Reading a minibinder interface on a Corynebacterium bovis UPF0102 protein

The target was UPF0102 protein FHU32_001490 from Corynebacterium bovis: MDTCEIGRFGEDIAAAYLEARGYEVVDRNVRACGGEVDLVATVGAGGAAGGPTGDGPRDVVFVEVKYRSSDAMGVGAEAVTATKLRTVSRVGGAWLAAHPEIRPRAVRIDVIDITGGEVTHYRDVTR

The starting design was a 90-residue minibinder: QGYIFAVPSGKLLVHLPDIIFVAEPPKDPKDRERKARVRDRKTHRSGTATLIQDPKDPNVYDVTLKIKLRDDSDDPDDVEVRRYRLRIRQ

Predicted structure:
């Protein structure tokens, strides 16, 4: 089983997780400026998952997916490095420039950690 | 033990101790069967899942996993079989 196939399983899980919580996944595997973003999603302003209405302003969320084995050691909230955050921000900026029709109220970076059978969603990891 | 989250799009997000996967809705809404690809995160082996919705309780699924004993095997009988009865969690 190759690494690309494993990464796709993790991304499909993360996408389903977000969709169950009111997010809309609008892009995947975005490559730009020498980096990657795993998922791009939108959600109603304020980031309220499961929130209703699609008639308000929306936030854009760039998502890093961690898909780890059951016996991975360490904390489940493994910190995203400052370098990775700069990379995601750079790729996210390029994505926004390529989609000028999207006028987000806010932009954030989230991490979804899938370890064993558990999903943990770390919202707005730059703050 | 395990559980299922229903996704508004009709997908099911299935949680088991070492396996989590997504099952797409059937193309025919009357079909009670779904199939999905799975990967066991403890053994790093791939396989398939078959989910059968209980005919009397739509919130219950019988889930059968067939996990390859060797990733390079095409033998459909060269599998470990695991069976679960799972409920959609609110």

The binder laid its strands across a helical surface of the target, with Leu13, Ile20 and Val22 covering the target's Ile13, Ala16 and Tyr17. Binder Lys11 and Arg37 formed salt bridges to target Glu19 and Glu5, respectively, and a loop carrying Arg41 reached the target's Tyr67 to Ser70 segment. All structures and binding effects here came from computation, not experiment. Each variant was built on the best design so far, called the parent, and compared with it.

1. The binder with V22N was predicted to underperform the parent by a wide margin. Val22, on the third strand, had rested against target Ile13 and Ala16, and with asparagine there, no reliable complex emerged. A polar amide was probably a poor partner for that nonpolar patch.

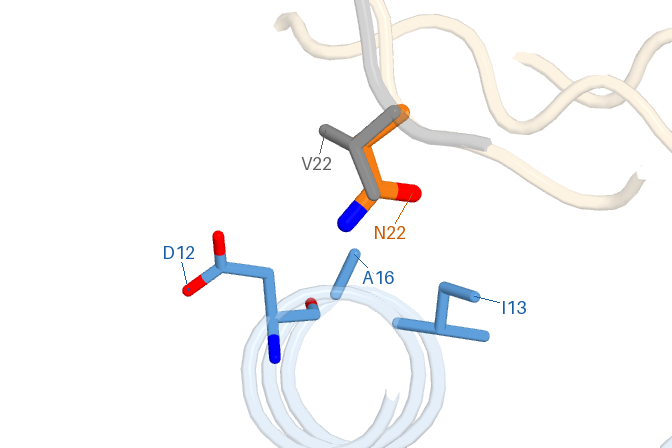
V22N laid onto the parent's pose, with the old side chain gray, the new one orange, and target Asp12, Ile13 and Ala16 blue. Each close-up shows one of several predicted models, with close polar atoms joined by dashes; some don't hold up in repeat predictions, and the text doesn't count them.

2. The modeled interface after R37W/H44Y/D71W was plausibly far less stable. In the parent, Arg37 paired with target Glu5, His44 leaned on target Ser69, and Asp71 had no lasting partner. The variant could not be placed with confidence. Either the lost charge pair or the added aromatic bulk could have contributed.

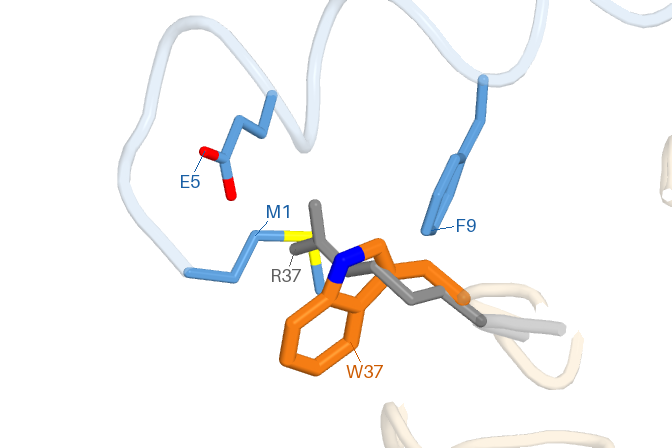
R37W with target Met1, Glu5 and Phe9.

3. Were the binder to take on H44R, the expected result would be a loss of binding. Replacing the fifth-strand histidine beside target Ser69 left the binding mode uncertain. A long, positive side chain may have been hard to accommodate near the binder's own Arg41.

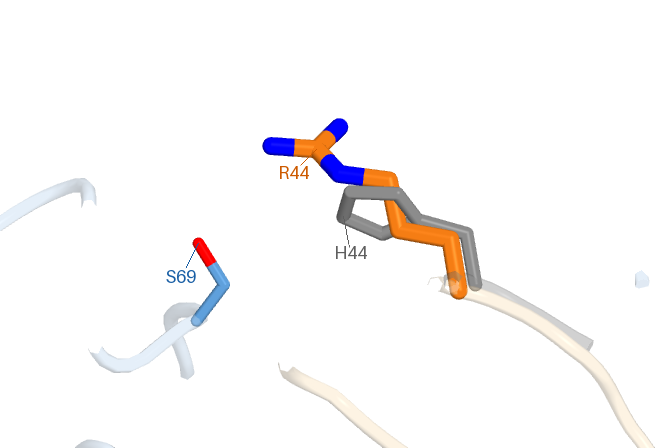
H44R with target Ser69.

4. The I19H variant showed reduced predicted binding. Ile19 had only grazed target Gly116 and Gly117, so its contacts did little to explain why the variant lacked a dependable placement. Isoleucine favors strands and may have supported the binder's own structure.

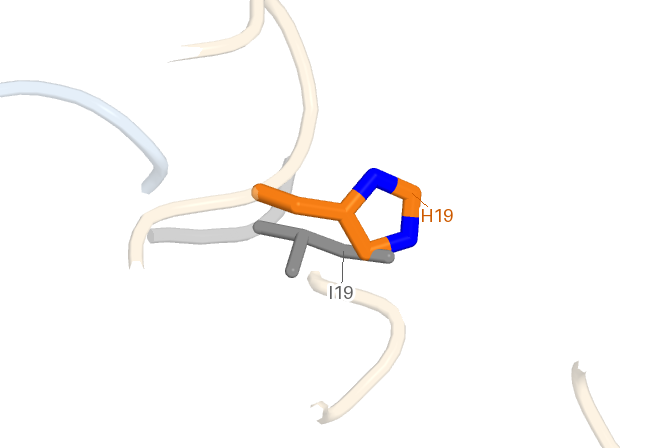
I19H, with no target residue near enough to draw.

5. For K11I/I20V/R41G, the prediction was a large loss of affinity. The mutations removed the charge that paired with target Glu19, shortened the side chain on target Ile13 and Gly117, and deleted the one lying along target Tyr67 and Ser69. No convincing complex remained, and the three effects could not be separated.

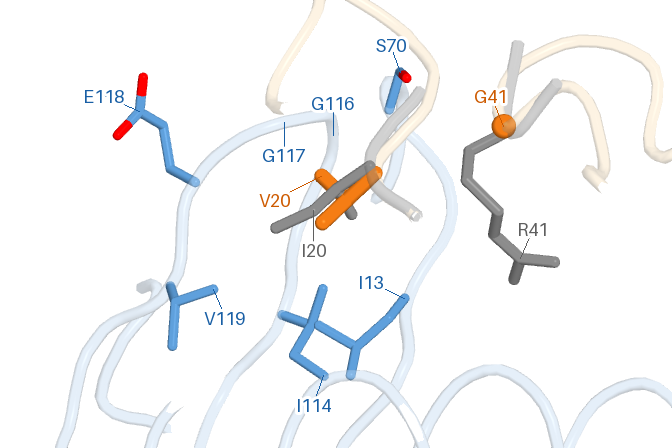
R41G and I20V laid onto the parent's pose, with target residues including Ile13, Ser70 and Gly117.

6. Modeled next was P8N/H15S/R41V, which appeared to impair binding severely. Pro8 had only skimmed target Glu19 and Ala20, but His15 and Arg41 had hydrogen-bonded to the target backbone at Gly117 and Tyr67, respectively. Serine's shorter reach and valine's lack of a polar group might explain why the variant found no clear position.

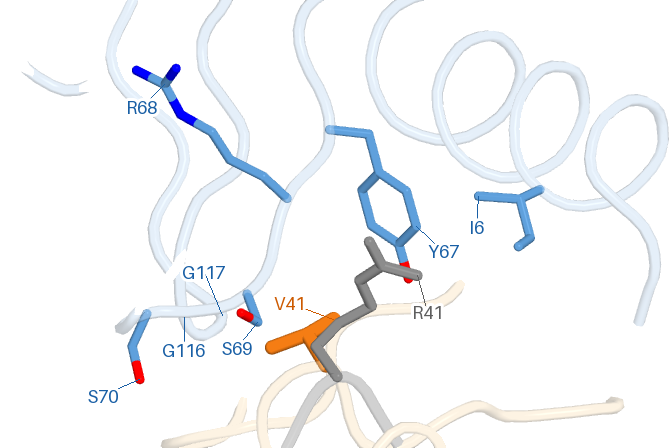
R41V with target Ile6, Tyr67 to Ser70, Gly116 and Gly117.

7. The binder with A6R was predicted to outbind the parent. Ala6, on the first strand, had made no consistent contact, and arginine merely brushed target Ala20. Neighboring binder Val7 gained packing against target Ala16, so the benefit may have been indirect. A6R was carried forward.

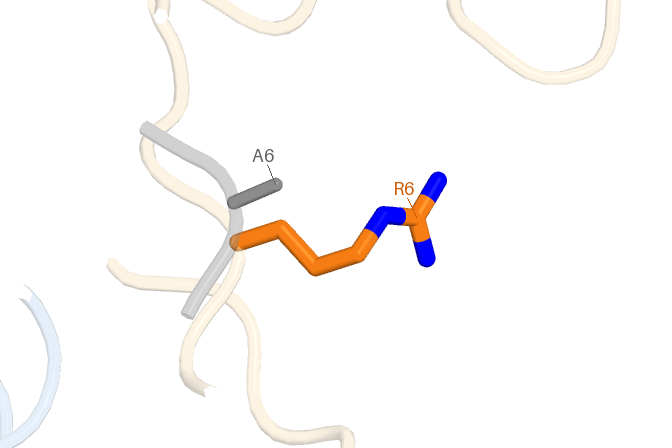
A6R, with no target residue within drawing range.

8. The computed interface after R39Y was plausibly much more stable. In this parent, fourth-strand Arg39 packed only against target Met1, whereas tyrosine also reached Ile6, Phe9 and Tyr67. A ring probably suited this largely nonpolar cluster better than a charge did. Elsewhere, the binder lost its hydrogen bonds to target Ser70, but Pro17 gained a backbone bond to target Gly117, and Arg41 settled against target Ile6 and Arg68. R39Y was kept.

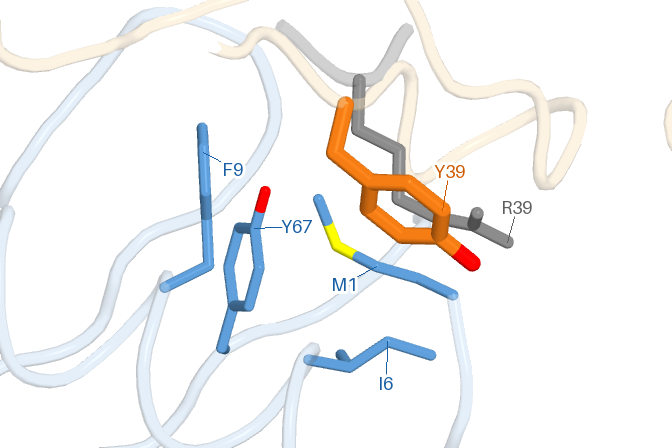
R39Y with target Met1, Ile6, Phe9 and Tyr67.

9. Giving the binder I20H was expected to cause a large loss of binding. Histidine kept the isoleucine's contacts with target Ile13 and Gly117 and added Ile114 and Glu118. However, binder Val22 came off target Ile13, and Pro17 lost its backbone bond. The wider ring may have disturbed the packing around it, despite touching more of the target.

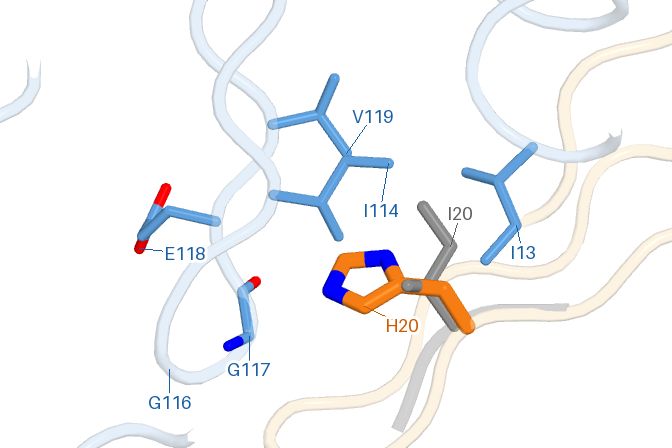
I20H with target Ile13, Ile114 and Gly116 to Val119.

10. The F5E/R41Q/D71E variant showed improved predicted binding. Binder Glu5 formed a salt bridge with target Arg21, which phenylalanine had hardly reached. Gln41 traded arginine's bond to the target's Tyr67 backbone for bonds to the backbone of Arg68, Ile114, Gly116 and Gly117, while packing against Tyr67, Arg68 and Thr115. An amide can both donate and accept hydrogen bonds, which suits exposed backbone. Glu71, longer than aspartate, bonded to the backbone of target Met1. Although the Lys11 salt bridge and the Pro17 bond disappeared, all three mutations were kept, their individual shares unknown.

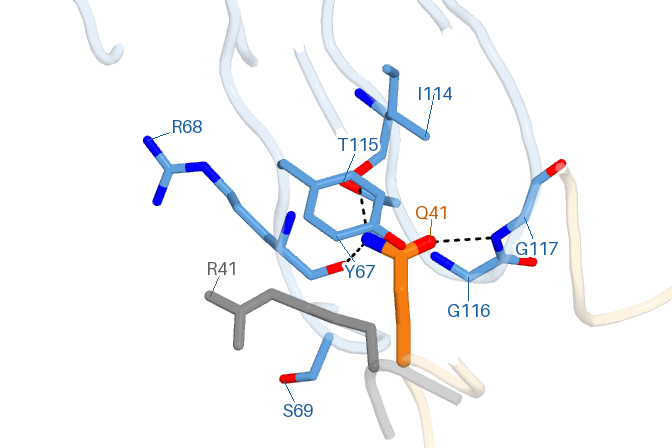
R41Q with target Tyr67 to Ser69 and Ile114 to Gly117.

11. For R6F, the prediction was essentially no change in affinity. Phenylalanine grazed target Ala20 just as arginine had, and binder Pro8 lost its packing against target Glu19. Position 6 therefore did not seem to need a positive charge, though the parent retained Arg6.

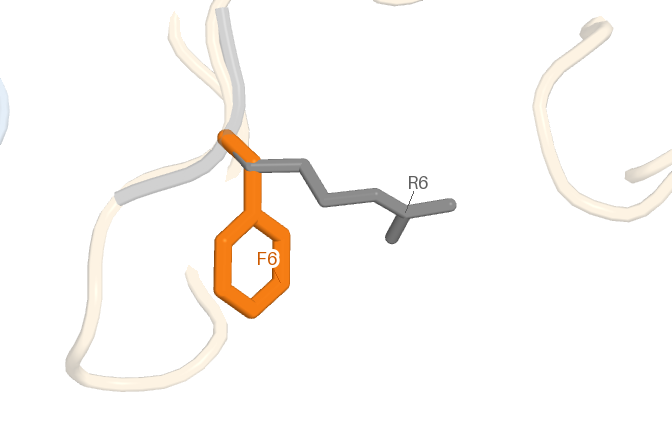
R6F, with no target residue close enough to show.

12. When I20T was modeled, it appeared to leave binding unaffected. Threonine preserved the packing against target Ile13 and Gly117 and added a hydrogen bond to the Gly117 backbone. Its compact, branched shape resembles isoleucine's, perhaps explaining why it was tolerated where histidine was not. Ile20 stayed.

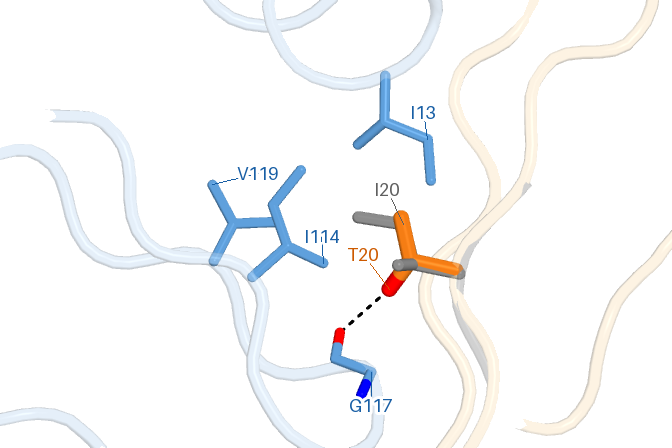
I20T with target Ile13, Ile114, Gly117 and Val119.

13. The binder with L13I/Y39V/Q41W was predicted to underperform the parent. Position 13 still covered target Ala16 and Tyr17, but the smaller Val39 no longer reached target Ile6 or Tyr67. Trp41 lay against target Ser69 and Gly116 without any of glutamine's backbone bonds. Either loss could have outweighed the restored Lys11 salt bridge.

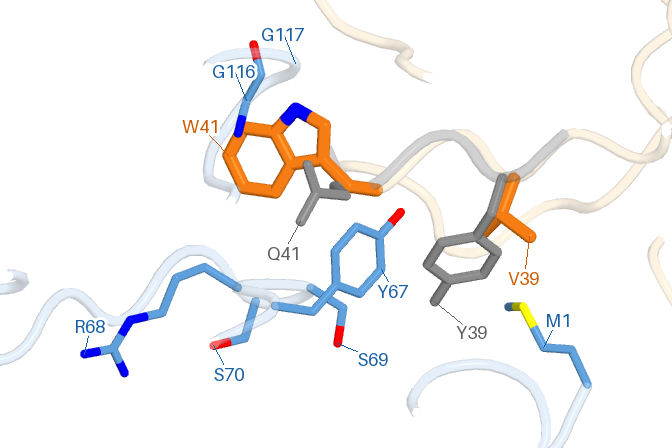
Q41W and Y39V with target Met1, Tyr67 to Ser70, Gly116 and Gly117.

14. The predicted interface after E5F/K11M/Q41H was plausibly far less stable. Phe5 touched target Arg21 but could not pair with its charge, and Met11, like the lysine before it, made only faint contact. His41 bonded to the backbone of target Tyr67 but gave up glutamine's links to Arg68, Ile114, Gly116 and Gly117. The polar losses at binder positions 5 and 41 were the likeliest causes.

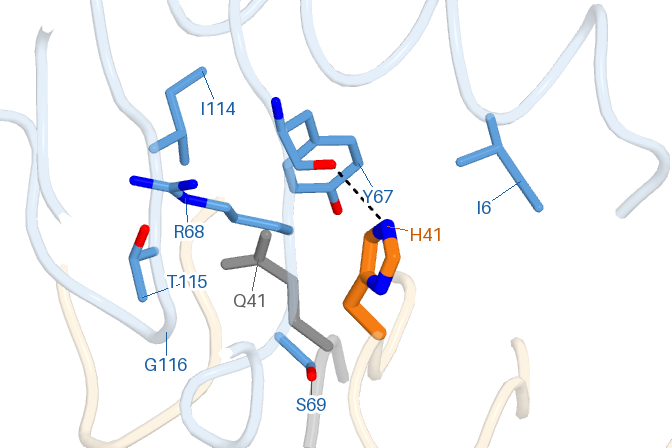
Q41H with target Ile6, Tyr67 to Ser69 and Ile114 to Gly116.

15. Were the binder to adopt L13I/I20E/Y39L, the computed result would be weaker binding. Each new side chain kept its predecessor's packing partners, but Gln41 lost its bonds to target Ile114 and Gly116. A charge beside target Ile13, or the missing ring at binder position 39, may have been costly, though the contacts did not settle which.

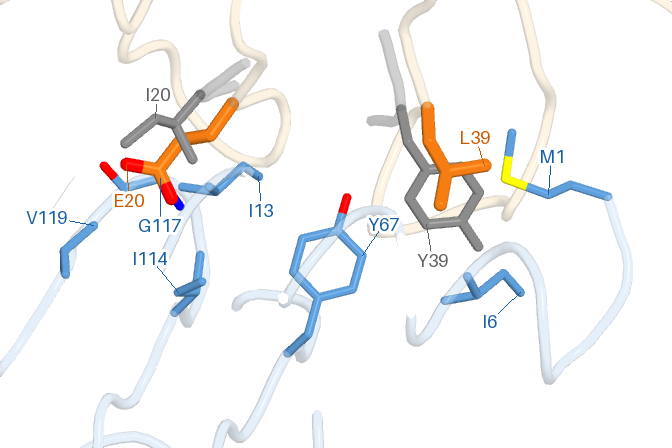
Y39L and I20E with target residues including Met1, Ile6, Ile13, Tyr67 and Gly117.

16. The L69K variant showed about the same predicted binding as the parent. Neither leucine nor lysine at this loop position engaged the target consistently, which probably explained the indifference. The mutation was not kept.

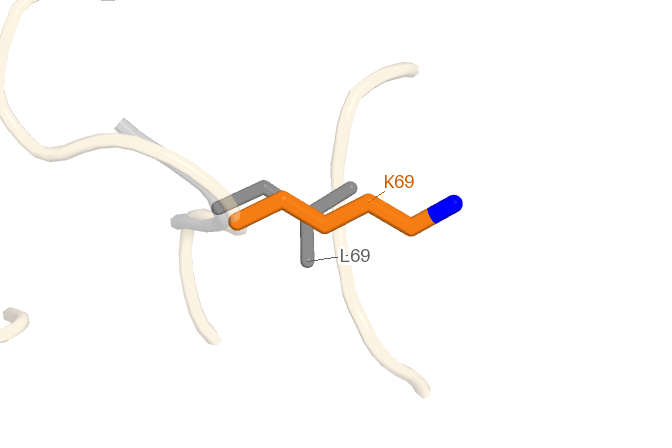
L69K, with no target residue near enough to appear.

17. For H44G, the computed outcome was no real change in affinity. By now His44 only brushed target Ser69, and glycine made no lasting contact. The side chain seemed dispensable in this parent, although arginine had been unfavorable in the starting design. His44 remained.

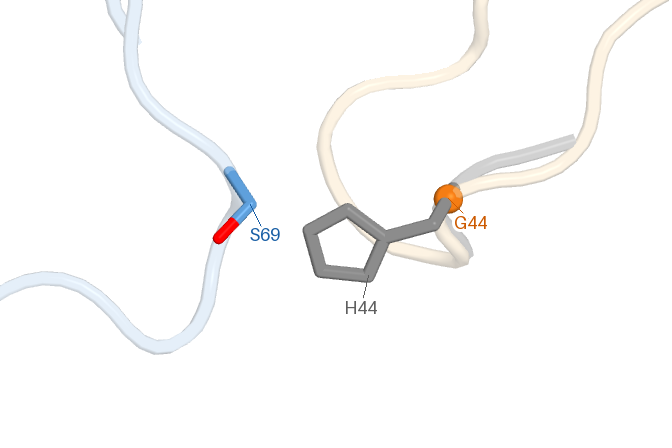
H44G with target Ser69.

18. In the model, D18N/V38I/E71L appeared to leave binding much as it was. Asp18 had skimmed target Gly116 and Gly117, whereas Asn18 bonded to Ser70 and, backbone to backbone, to Gly116. Position 38 stayed at the fringe of target Met1 and Phe9, and Leu71 lost the bond to Met1. Gains and losses may have canceled, or each mattered little. The parent stood.

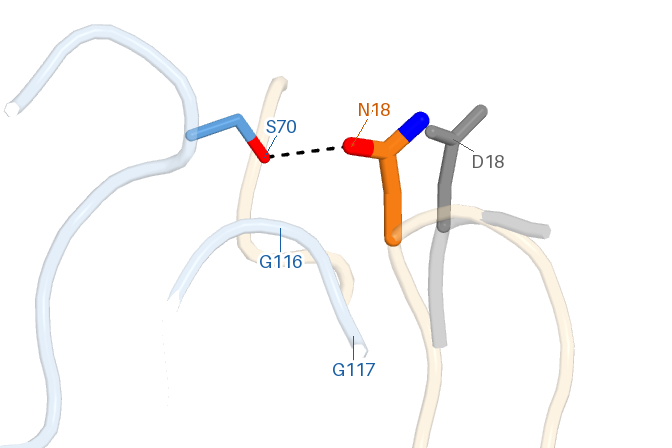
D18N with target Ser70, Gly116 and Gly117.

19. The binder with Y39F was predicted to match the parent. Phenylalanine met the same target residues, Met1, Ile6, Phe9 and Tyr67, suggesting that the ring did the work and the hydroxyl added little. Tyr39 was retained.

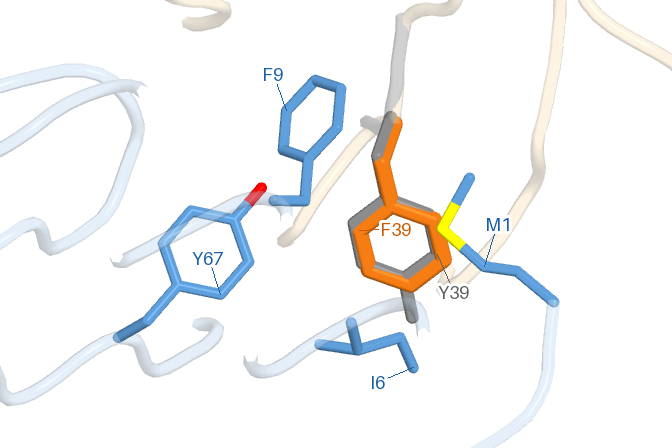
Y39F with target Met1, Ile6, Phe9 and Tyr67.

The best design overall was variant 10, carrying F5E/A6R/R39Y/R41Q/D71E. Its interface was modeled with confidence, and its predicted binding was far better than that of the start. Its sequence was: QGYIERVPSGKLLVHLPDIIFVAEPPKDPKDRERKARVYDQKTHRSGTATLIQDPKDPNVYDVTLKIKLREDSDDPDDVEVRRYRLRIRQ

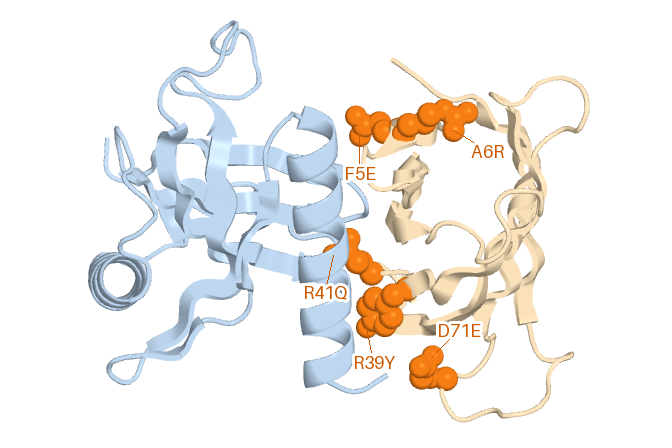
The final complex, with the target pale blue, the binder pale orange and the side chains that differ from the start as orange spheres.

Against this target, the predictions favored a mostly nonpolar strand surface. The clearest preference was for an aromatic ring, tyrosine or phenylalanine, at binder position 39, against target Met1, Ile6, Phe9 and Tyr67. Binder Val7, Leu13 and Val22 covered the helix around target Ile13, Ala16 and Tyr17, and position 20 did best with a compact, branched isoleucine or threonine.

Around that core, the predictions favored glutamine at binder position 41 to bond with the target backbone and glutamate at position 5 to meet target Arg21, although neither was tested alone. Binder position 6 accepted arginine or phenylalanine, and position 69 leucine or lysine. The single mutations to avoid were asparagine at 22, histidine at 19 or 20, and arginine at 44. Less certainly, the combined variants argued against a charge at 20, an aliphatic side chain at 39 and a ring in place of Gln41.